Changes to a minibinder against a Bet v I/major latex protein domain

The target is a Bet v I/major latex protein domain-containing protein from the indigoferoid/millettioid clade of legumes, and the binder is a 67-residue miniprotein. All structures and binding outcomes here were computed, not measured.

Target sequence: MTLAGKISIEIGVHATAAKWFTLYTRKLYHVQNLTDRIHGVKLHHGHDWHLNESIKQWTYTIEGKVIRCHESVESVDEANKRIIYKLFNGDIDHQFKIFKLIFQAIEGDGSAVIKWTIEYERVDEEVDPPYGYIECLHKCTRDIDDSLLKE

Starting binder: MSEEEVEELLERLGGDITITEELIEYIIELLESGELTEEQRAKLQKFVNSFKRIFGVEEEEVLEEEQ

Computed backbone of the complex, before any changes:
Amino acid sequence: MTLAGKISIEIGVHATAAKWFTLYTRKLYHVQNLTDRIHGVKLHHGHDWHLNESIKQWTYTIEGKVIRCHESVESVDEANKRIIYKLFNGDIDHQFKIFKLIFQAIEGDGSAVIKWTIEYERVDEEVDPPYGYIECLHKCTRDIDDSLLKE
Amino acid sequence: MSEEEVEELLERLGGDITITEELIEYIIELLESGELTEEQRAKLQKFVNSFKRIFGVEEEEVLEEEQ
């Protein structure tokens, strides 16, 4: 198997694509309050949560294990409601040379779809693809959608 | 499905893939119908275990394969 890969999941949601995109582009620190898989996030470097230079530190659970990493924004495409995040340092570096997390909110007919894509390169063949991250993203997405509907 | 076809599936699962209910159900049927080596079975079971709660997979079948 190659070390590089790409895994996607599409998740039907009830909150609008615009509301989802606003959460991630303007209210990112709130995400830690919306799902029990995320234990915290704090600004590690920089002063604005949403600038590409700012580095956030996340703590979350993947398959029962607490994970810590840094995250920064690589790009934001407002027209397509797509965001590319880089995850790095901390526990990520032990398993992955490259870990990009791609969010896209896709407007549907009376509903929306959230597409998550992970583009990755494993450090070696003993590291599994990030299947647990896809499961975590699915759970978080369901929890966040429930919270967004209550606003 | 032949041993070579299962190995090609495993290569796809570790490469570029979209996770869908149809894919998970297909892999569960492979685990149940059993033309797999021990190594192939372990790899497919590990894949399914990562996604079992997303698609309503019955836990009894999956849990027994983890042991």

The target's site comprised strand residues A4 to I9 and Y120, helix residues Y131, G132, I134, E135 and H138, and loop residues M1, E63, D128 and P129. The binder's short strand paired with the target's backbone at K6 and S8, while its third helix lay against the target's helix.

Trial 1 made the binder changes I17M/F51L. I17, in the strand, had backbone hydrogen bonds with target K6 and S8 and packed on I7; F51, in the third helix, rested on target Y131 and I134. The pair was predicted to impair binding. No reliable bound arrangement emerged. Flexible methionine may have supported the strand less well, or leucine may have covered less of the target's helix.

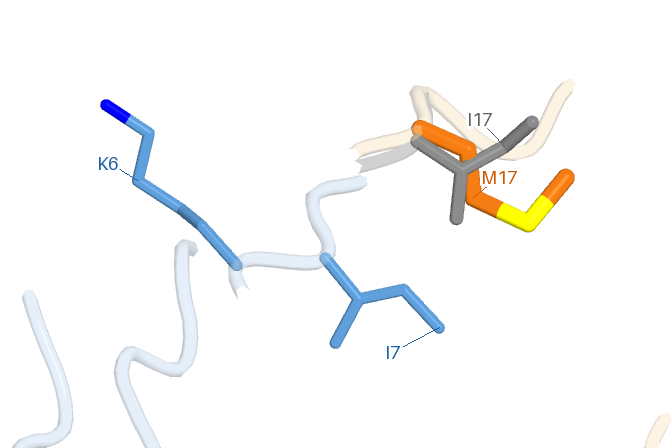
I17M beside target K6 and I7, with the old side chain gray, the new one orange and target residues blue. Each close-up shows one of several predicted models, with close polar atoms joined by dashes; the discussion ignores those that don't recur across predictions.

Trial 2 introduced D16Y/T18S in the binder's strand. D16 lay against target K6 and hydrogen-bonded to its backbone, and T18 packed on target S8. This was expected to hurt badly. The binder's placement became uncertain, possibly because it lost both an acid beside a lysine and a strand-favoring threonine.

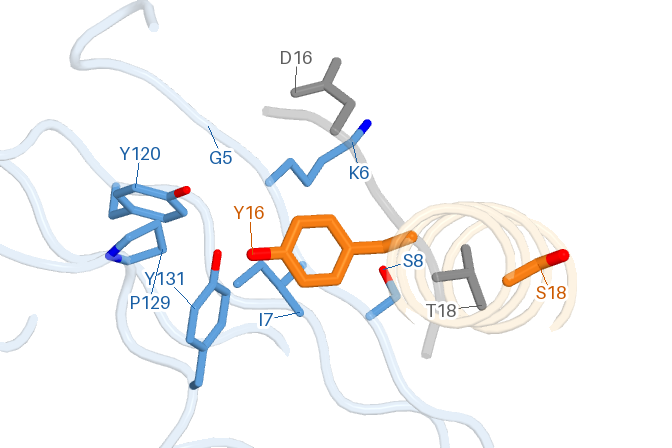
D16Y/T18S laid onto the earlier design's pose, near target K6, S8 and Y120.

Trial 3 tested I19V/S50H. Binder I19, just past the strand, packed on target I7 and shared a backbone hydrogen bond with S8. Binder S50 hydrogen-bonded to target E63 and touched Y131. Binding was predicted to improve, and this became the best design so far. V19 and H50 kept those contacts, although binder K46 stopped packing on target D128. Histidine may have offered Y131 a broader surface while still reaching E63, but valine's share of the gain was unknown.

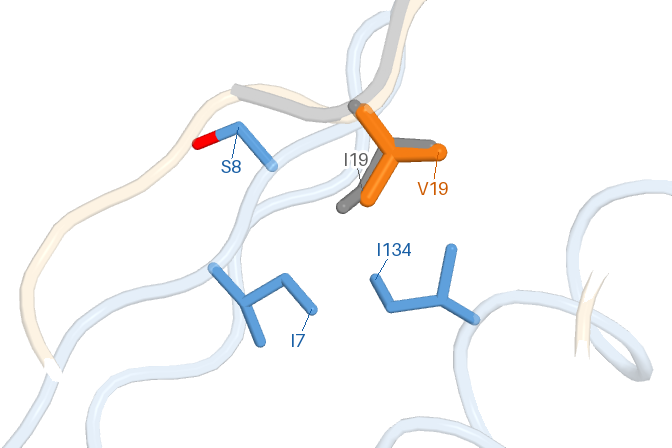
I19V with target I7, S8 and I134.

Trial 4 applied L13R/F47Y to the new design. The backbone of binder L13, in the first helix, hydrogen-bonded to target Y131, and binder F47 packed on that same tyrosine. The changes were predicted to impair binding severely. The complex could not be modelled with confidence. Both added polar groups, which may have been poorly accommodated around the aromatic ring.

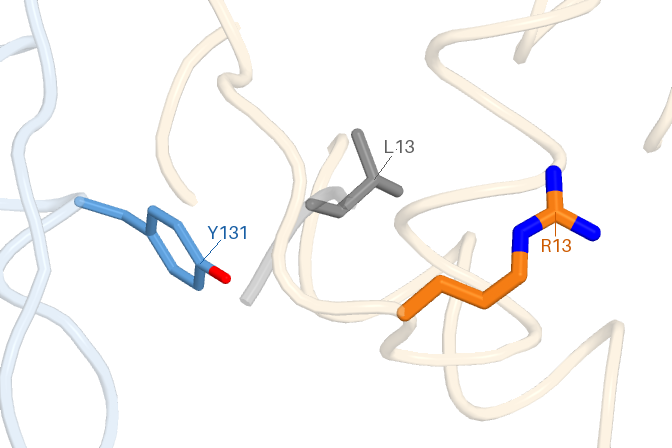
L13R laid onto the earlier design's pose, with target Y131.

In trial 5, D16V/I17V replaced the binder aspartate that met target K6 and the isoleucine that packed on I7. A large loss of binding was predicted. No dependable pose remained. Removing the negative charge next to K6 was a plausible cause, though this trial could not separate it from the shortening at position 17.

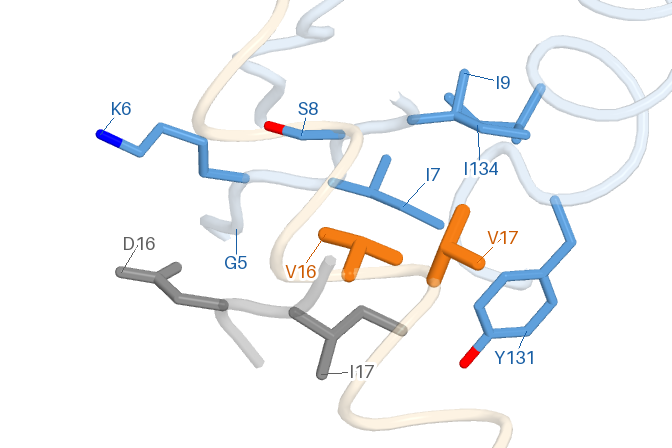
D16V/I17V laid onto the earlier design's pose, near target K6, I7 and S8.

Trial 6 combined K46N/F51W in the binder's third helix, where K46 formed a salt bridge with target D128 and F51 lay on Y131 and I134. This was expected to hurt greatly. The binder had no well-defined position. Asparagine could not supply the positive charge, and tryptophan may have been too bulky between the helices.

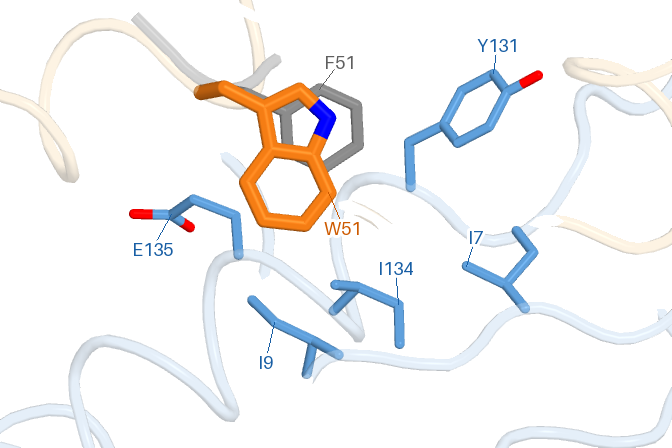
F51W with target I7, Y131 and I134.

Trial 7 tried V19Q/I54S. Binder V19 touched target I7, and binder I54 packed along the target's helix at E135 and H138. Predicted binding was heavily impaired. The docking was unreliable, perhaps because polar side chains had replaced nonpolar packing on both the strand and helix sides of the site.

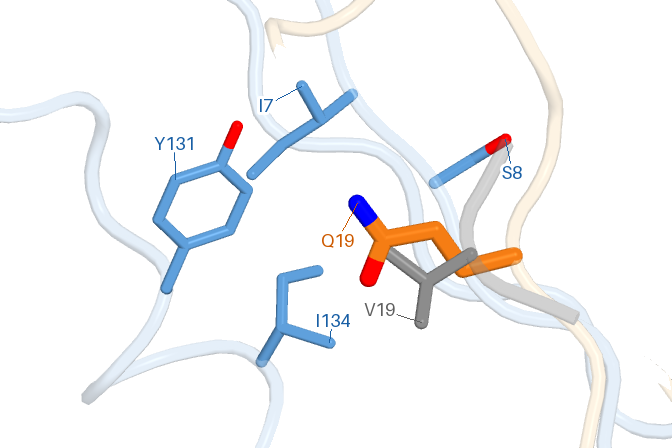
V19Q near target I7, S8 and I134.

Trial 8, L13F/V19K, altered the binder residues whose backbones bonded to target Y131 and S8, respectively. The pair was expected to hurt substantially. No trustworthy complex was obtained. Like glutamine, lysine probably made a poor partner for the hydrocarbon side chain of target I7, although the larger ring at position 13 could also have interfered.

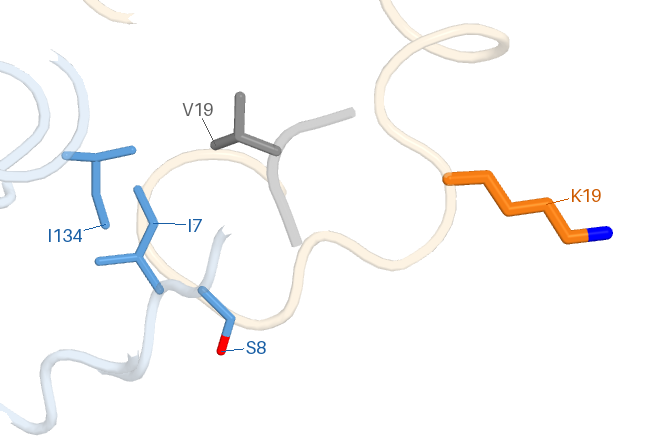
V19K laid onto the earlier design's pose, with target I7, S8 and I134.

Trial 9 made G15Y/D16N. Binder G15 only grazed target G5, K6 and Y120, while D16 packed on K6 and bonded to its backbone. These changes were predicted to impair binding. Y15 nevertheless packed on target M1, T2 and R122 and hydrogen-bonded to R122, and both new residues formed backbone bonds with K6. The added contacts did not explain the decline; losing glycine's backbone freedom or aspartate's charge may have outweighed them.

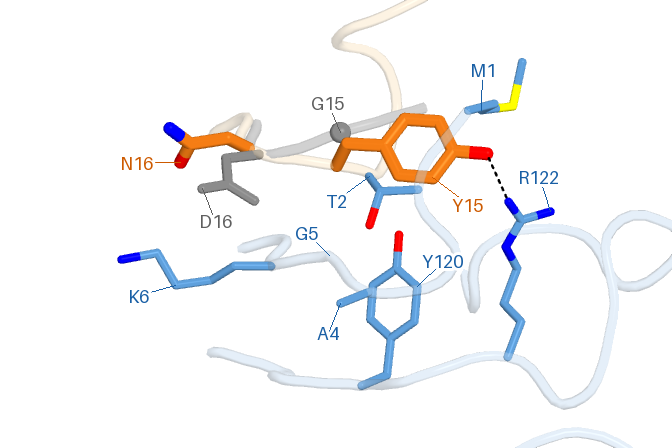
G15Y/D16N among target M1, T2, K6 and R122.

Trial 10 paired G14E/I17V. Binder G14 brushed target Y120, P129 and Y131, and I17 held the strand pairing and packed on I7. This was expected to help, and both changes were carried into the best design so far. E14 made similarly faint contact, V17 retained isoleucine's interactions, and binder D16 lost its hydrogen bond to the K6 backbone, so the contacts offered no clear reason for the gain. Valine's acceptability here did suggest that D16V had been the main problem in trial 5.

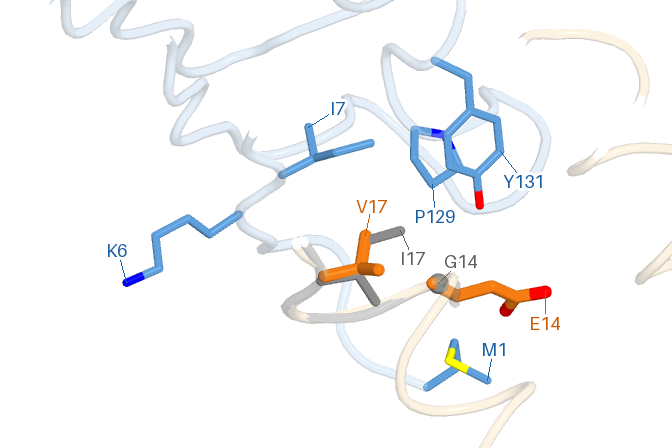
G14E/I17V with target K6, I7, P129 and Y131.

Trial 11 tested G15A/F51W. Binder G15 now shared a backbone hydrogen bond with target K6, and F51 still packed on Y131 and I134. The prediction was for sharply impaired binding. A credible pose was lacking, as with the earlier tryptophan variant. Crowding at position 51 would fit both results, though alanine may also have restricted the backbone leading into the strand.

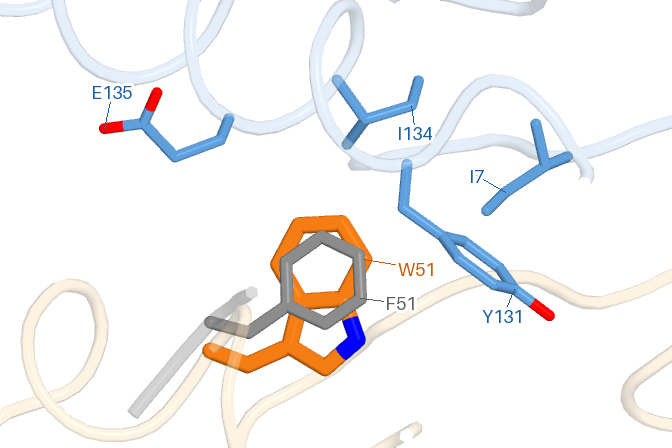
F51W beside target Y131, I134 and E135.

Trial 12, F47I/F51M, exchanged both binder phenylalanines on target Y131, of which F51 also reached I134. It was expected to hurt considerably. I47 and M51 still touched Y131, but position 51 lost I134. Hydrophobicity alone seemed insufficient, and the flat rings probably fitted this surface better.

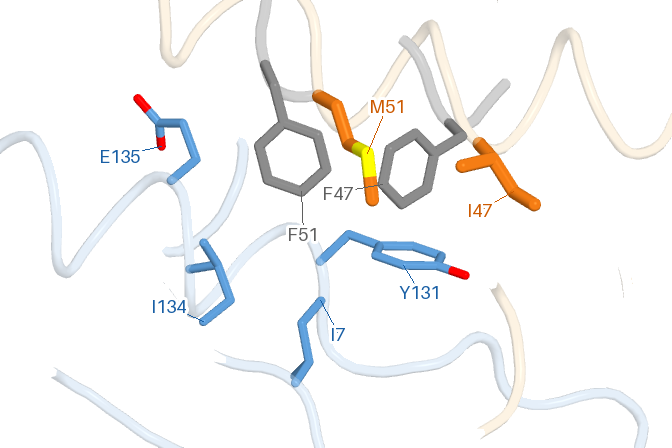
F47I/F51M with target I7, Y131 and I134.

Trial 13 introduced D16H/V17A at the binder residues lying on target K6 and I7. Binding was predicted to be much impaired. Both replacements kept their contacts, and binder V19 and K46 gained packing on target I9 and D128. However, binder L13 lost its bond to Y131 and T18 no longer packed on S8. Losing the acid and the branched valine may have shifted the strand.

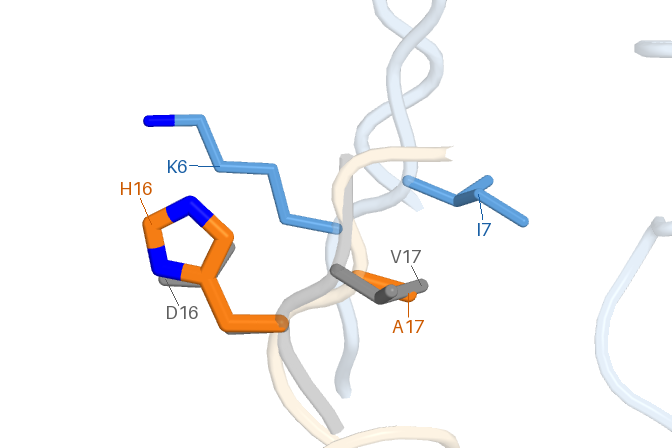
D16H/V17A with target K6 and I7.

Trial 14 made F47Q/F51R, again at the binder rings covering target Y131 and I134. This was expected to hurt severely. The binder could not be placed reliably, probably because polar and charged groups suited this nonpolar patch poorly.

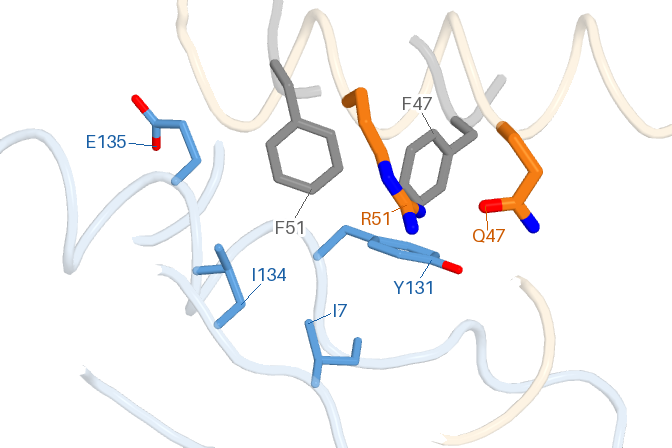
F47Q/F51R near target I7, Y131 and I134.

Trial 15 combined E14Q/F51L. Binder E14 lightly touched target Y120, P129 and Y131, while F51 packed on Y131 and I134. The pair was predicted to impair binding. L51 kept both partners, Q14 also skimmed target A4, and packing appeared between binder K46 and target D128 and between binder I54 and target I9 and I134. These contacts did not account for the loss, but leucine had also been unfavorable alongside a different change in trial 1, hinting that the ring mattered.

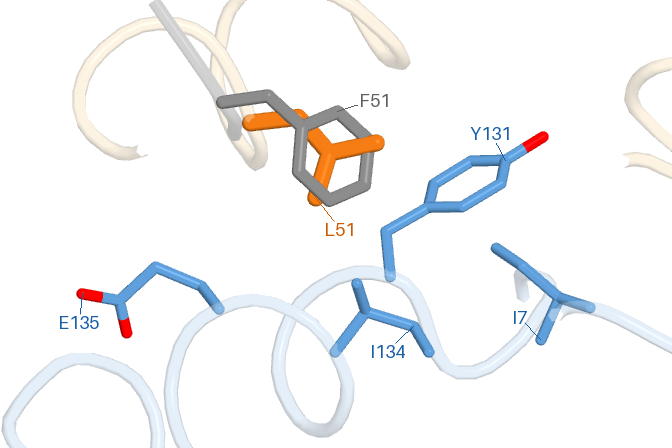
F51L with target I7, Y131 and I134.

Trial 16 tried T18Y/I54Q. Binder T18 rested on target S8, and binder I54 on E135 and H138. The changes were expected to hurt a great deal. No convincing pose resulted. Glutamine, like serine before it, may have been too polar to replace I54, or tyrosine may have fitted poorly beside S8.

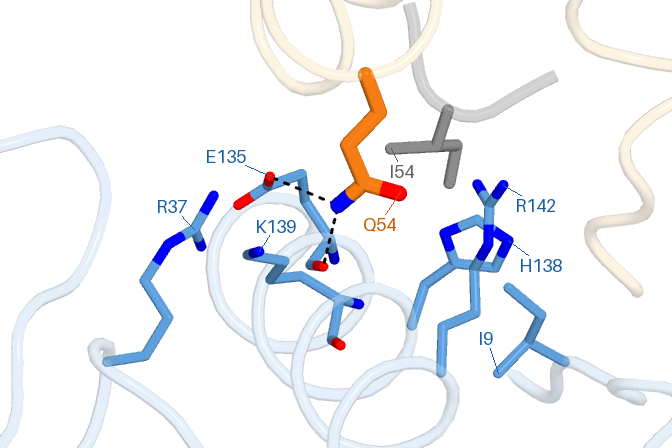
I54Q near target I9, E135 and H138.

Trial 17 tested L13I/K43R. Binder L13 bonded to target Y131 through its backbone, and binder K43 had no consistent target contact. The pair was predicted to improve binding and was kept. I13 preserved the hydrogen bond, R43 just reached target M1, and binder K46 regained its packing on D128. A subtle adjustment of the binder's helices was possible, but the contacts singled out neither change.

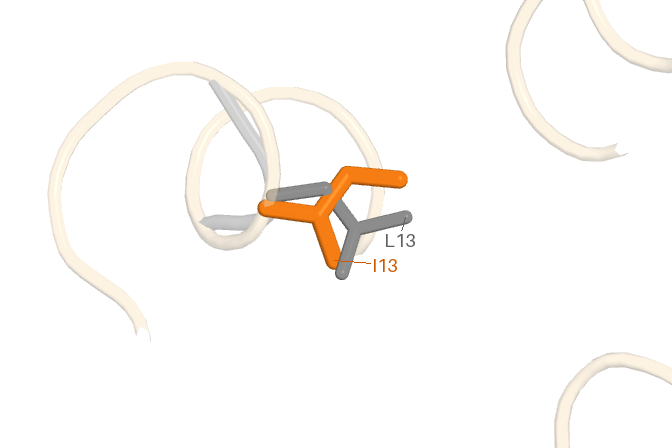
L13I, with no target residue close enough to be drawn.

That design was the best overall, carrying L13I/G14E/I17V/I19V/K43R/S50H. It was predicted to bind far better than the starting binder, with a confidently modelled interface in which binder E14 packed on target M1.

Final binder: MSEEEVEELLERIEGDVTVTEELIEYIIELLESGELTEEQRARLQKFVNHFKRIFGVEEEEVLEEEQ

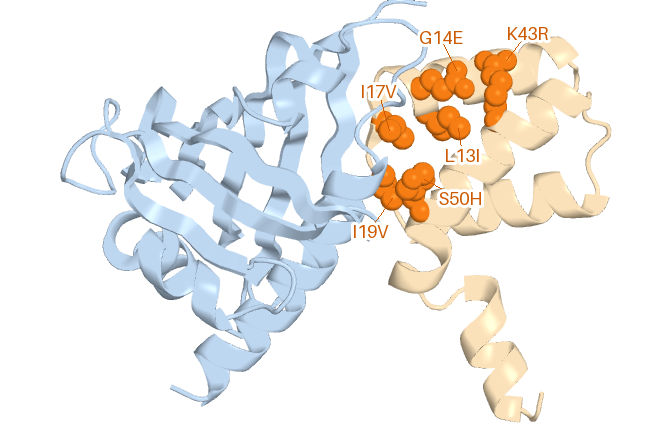
The final complex, with the target pale blue, the binder pale orange and side chains that differ from the start as orange spheres.

The predictions favored a binder that paired its backbone with target K6 and S8 and covered the neighboring helix with nonpolar side chains. Along the binder's strand, that meant glycine at 15, aspartate at 16 beside K6, threonine at 18 over S8, and branched hydrophobic residues, ultimately valines, at 17 and 19 against I7. Ahead of the strand, position 13 suited leucine or isoleucine, with its backbone bonded to Y131.

In the binder's third helix, the predictions favored phenylalanines at 47 and 51 on target Y131, with F51 also reaching I134, and isoleucine at 54 against E135 and H138. Polar contacts bordered this patch, with binder K46 meeting target D128 and binder H50 meeting target E63. Changes to avoid included removing the acid at 16, putting polar residues at 19, 47 or 54, and replacing F51 with a larger, smaller or charged side chain. Because every change came in a pair, these single-position preferences remained inferences.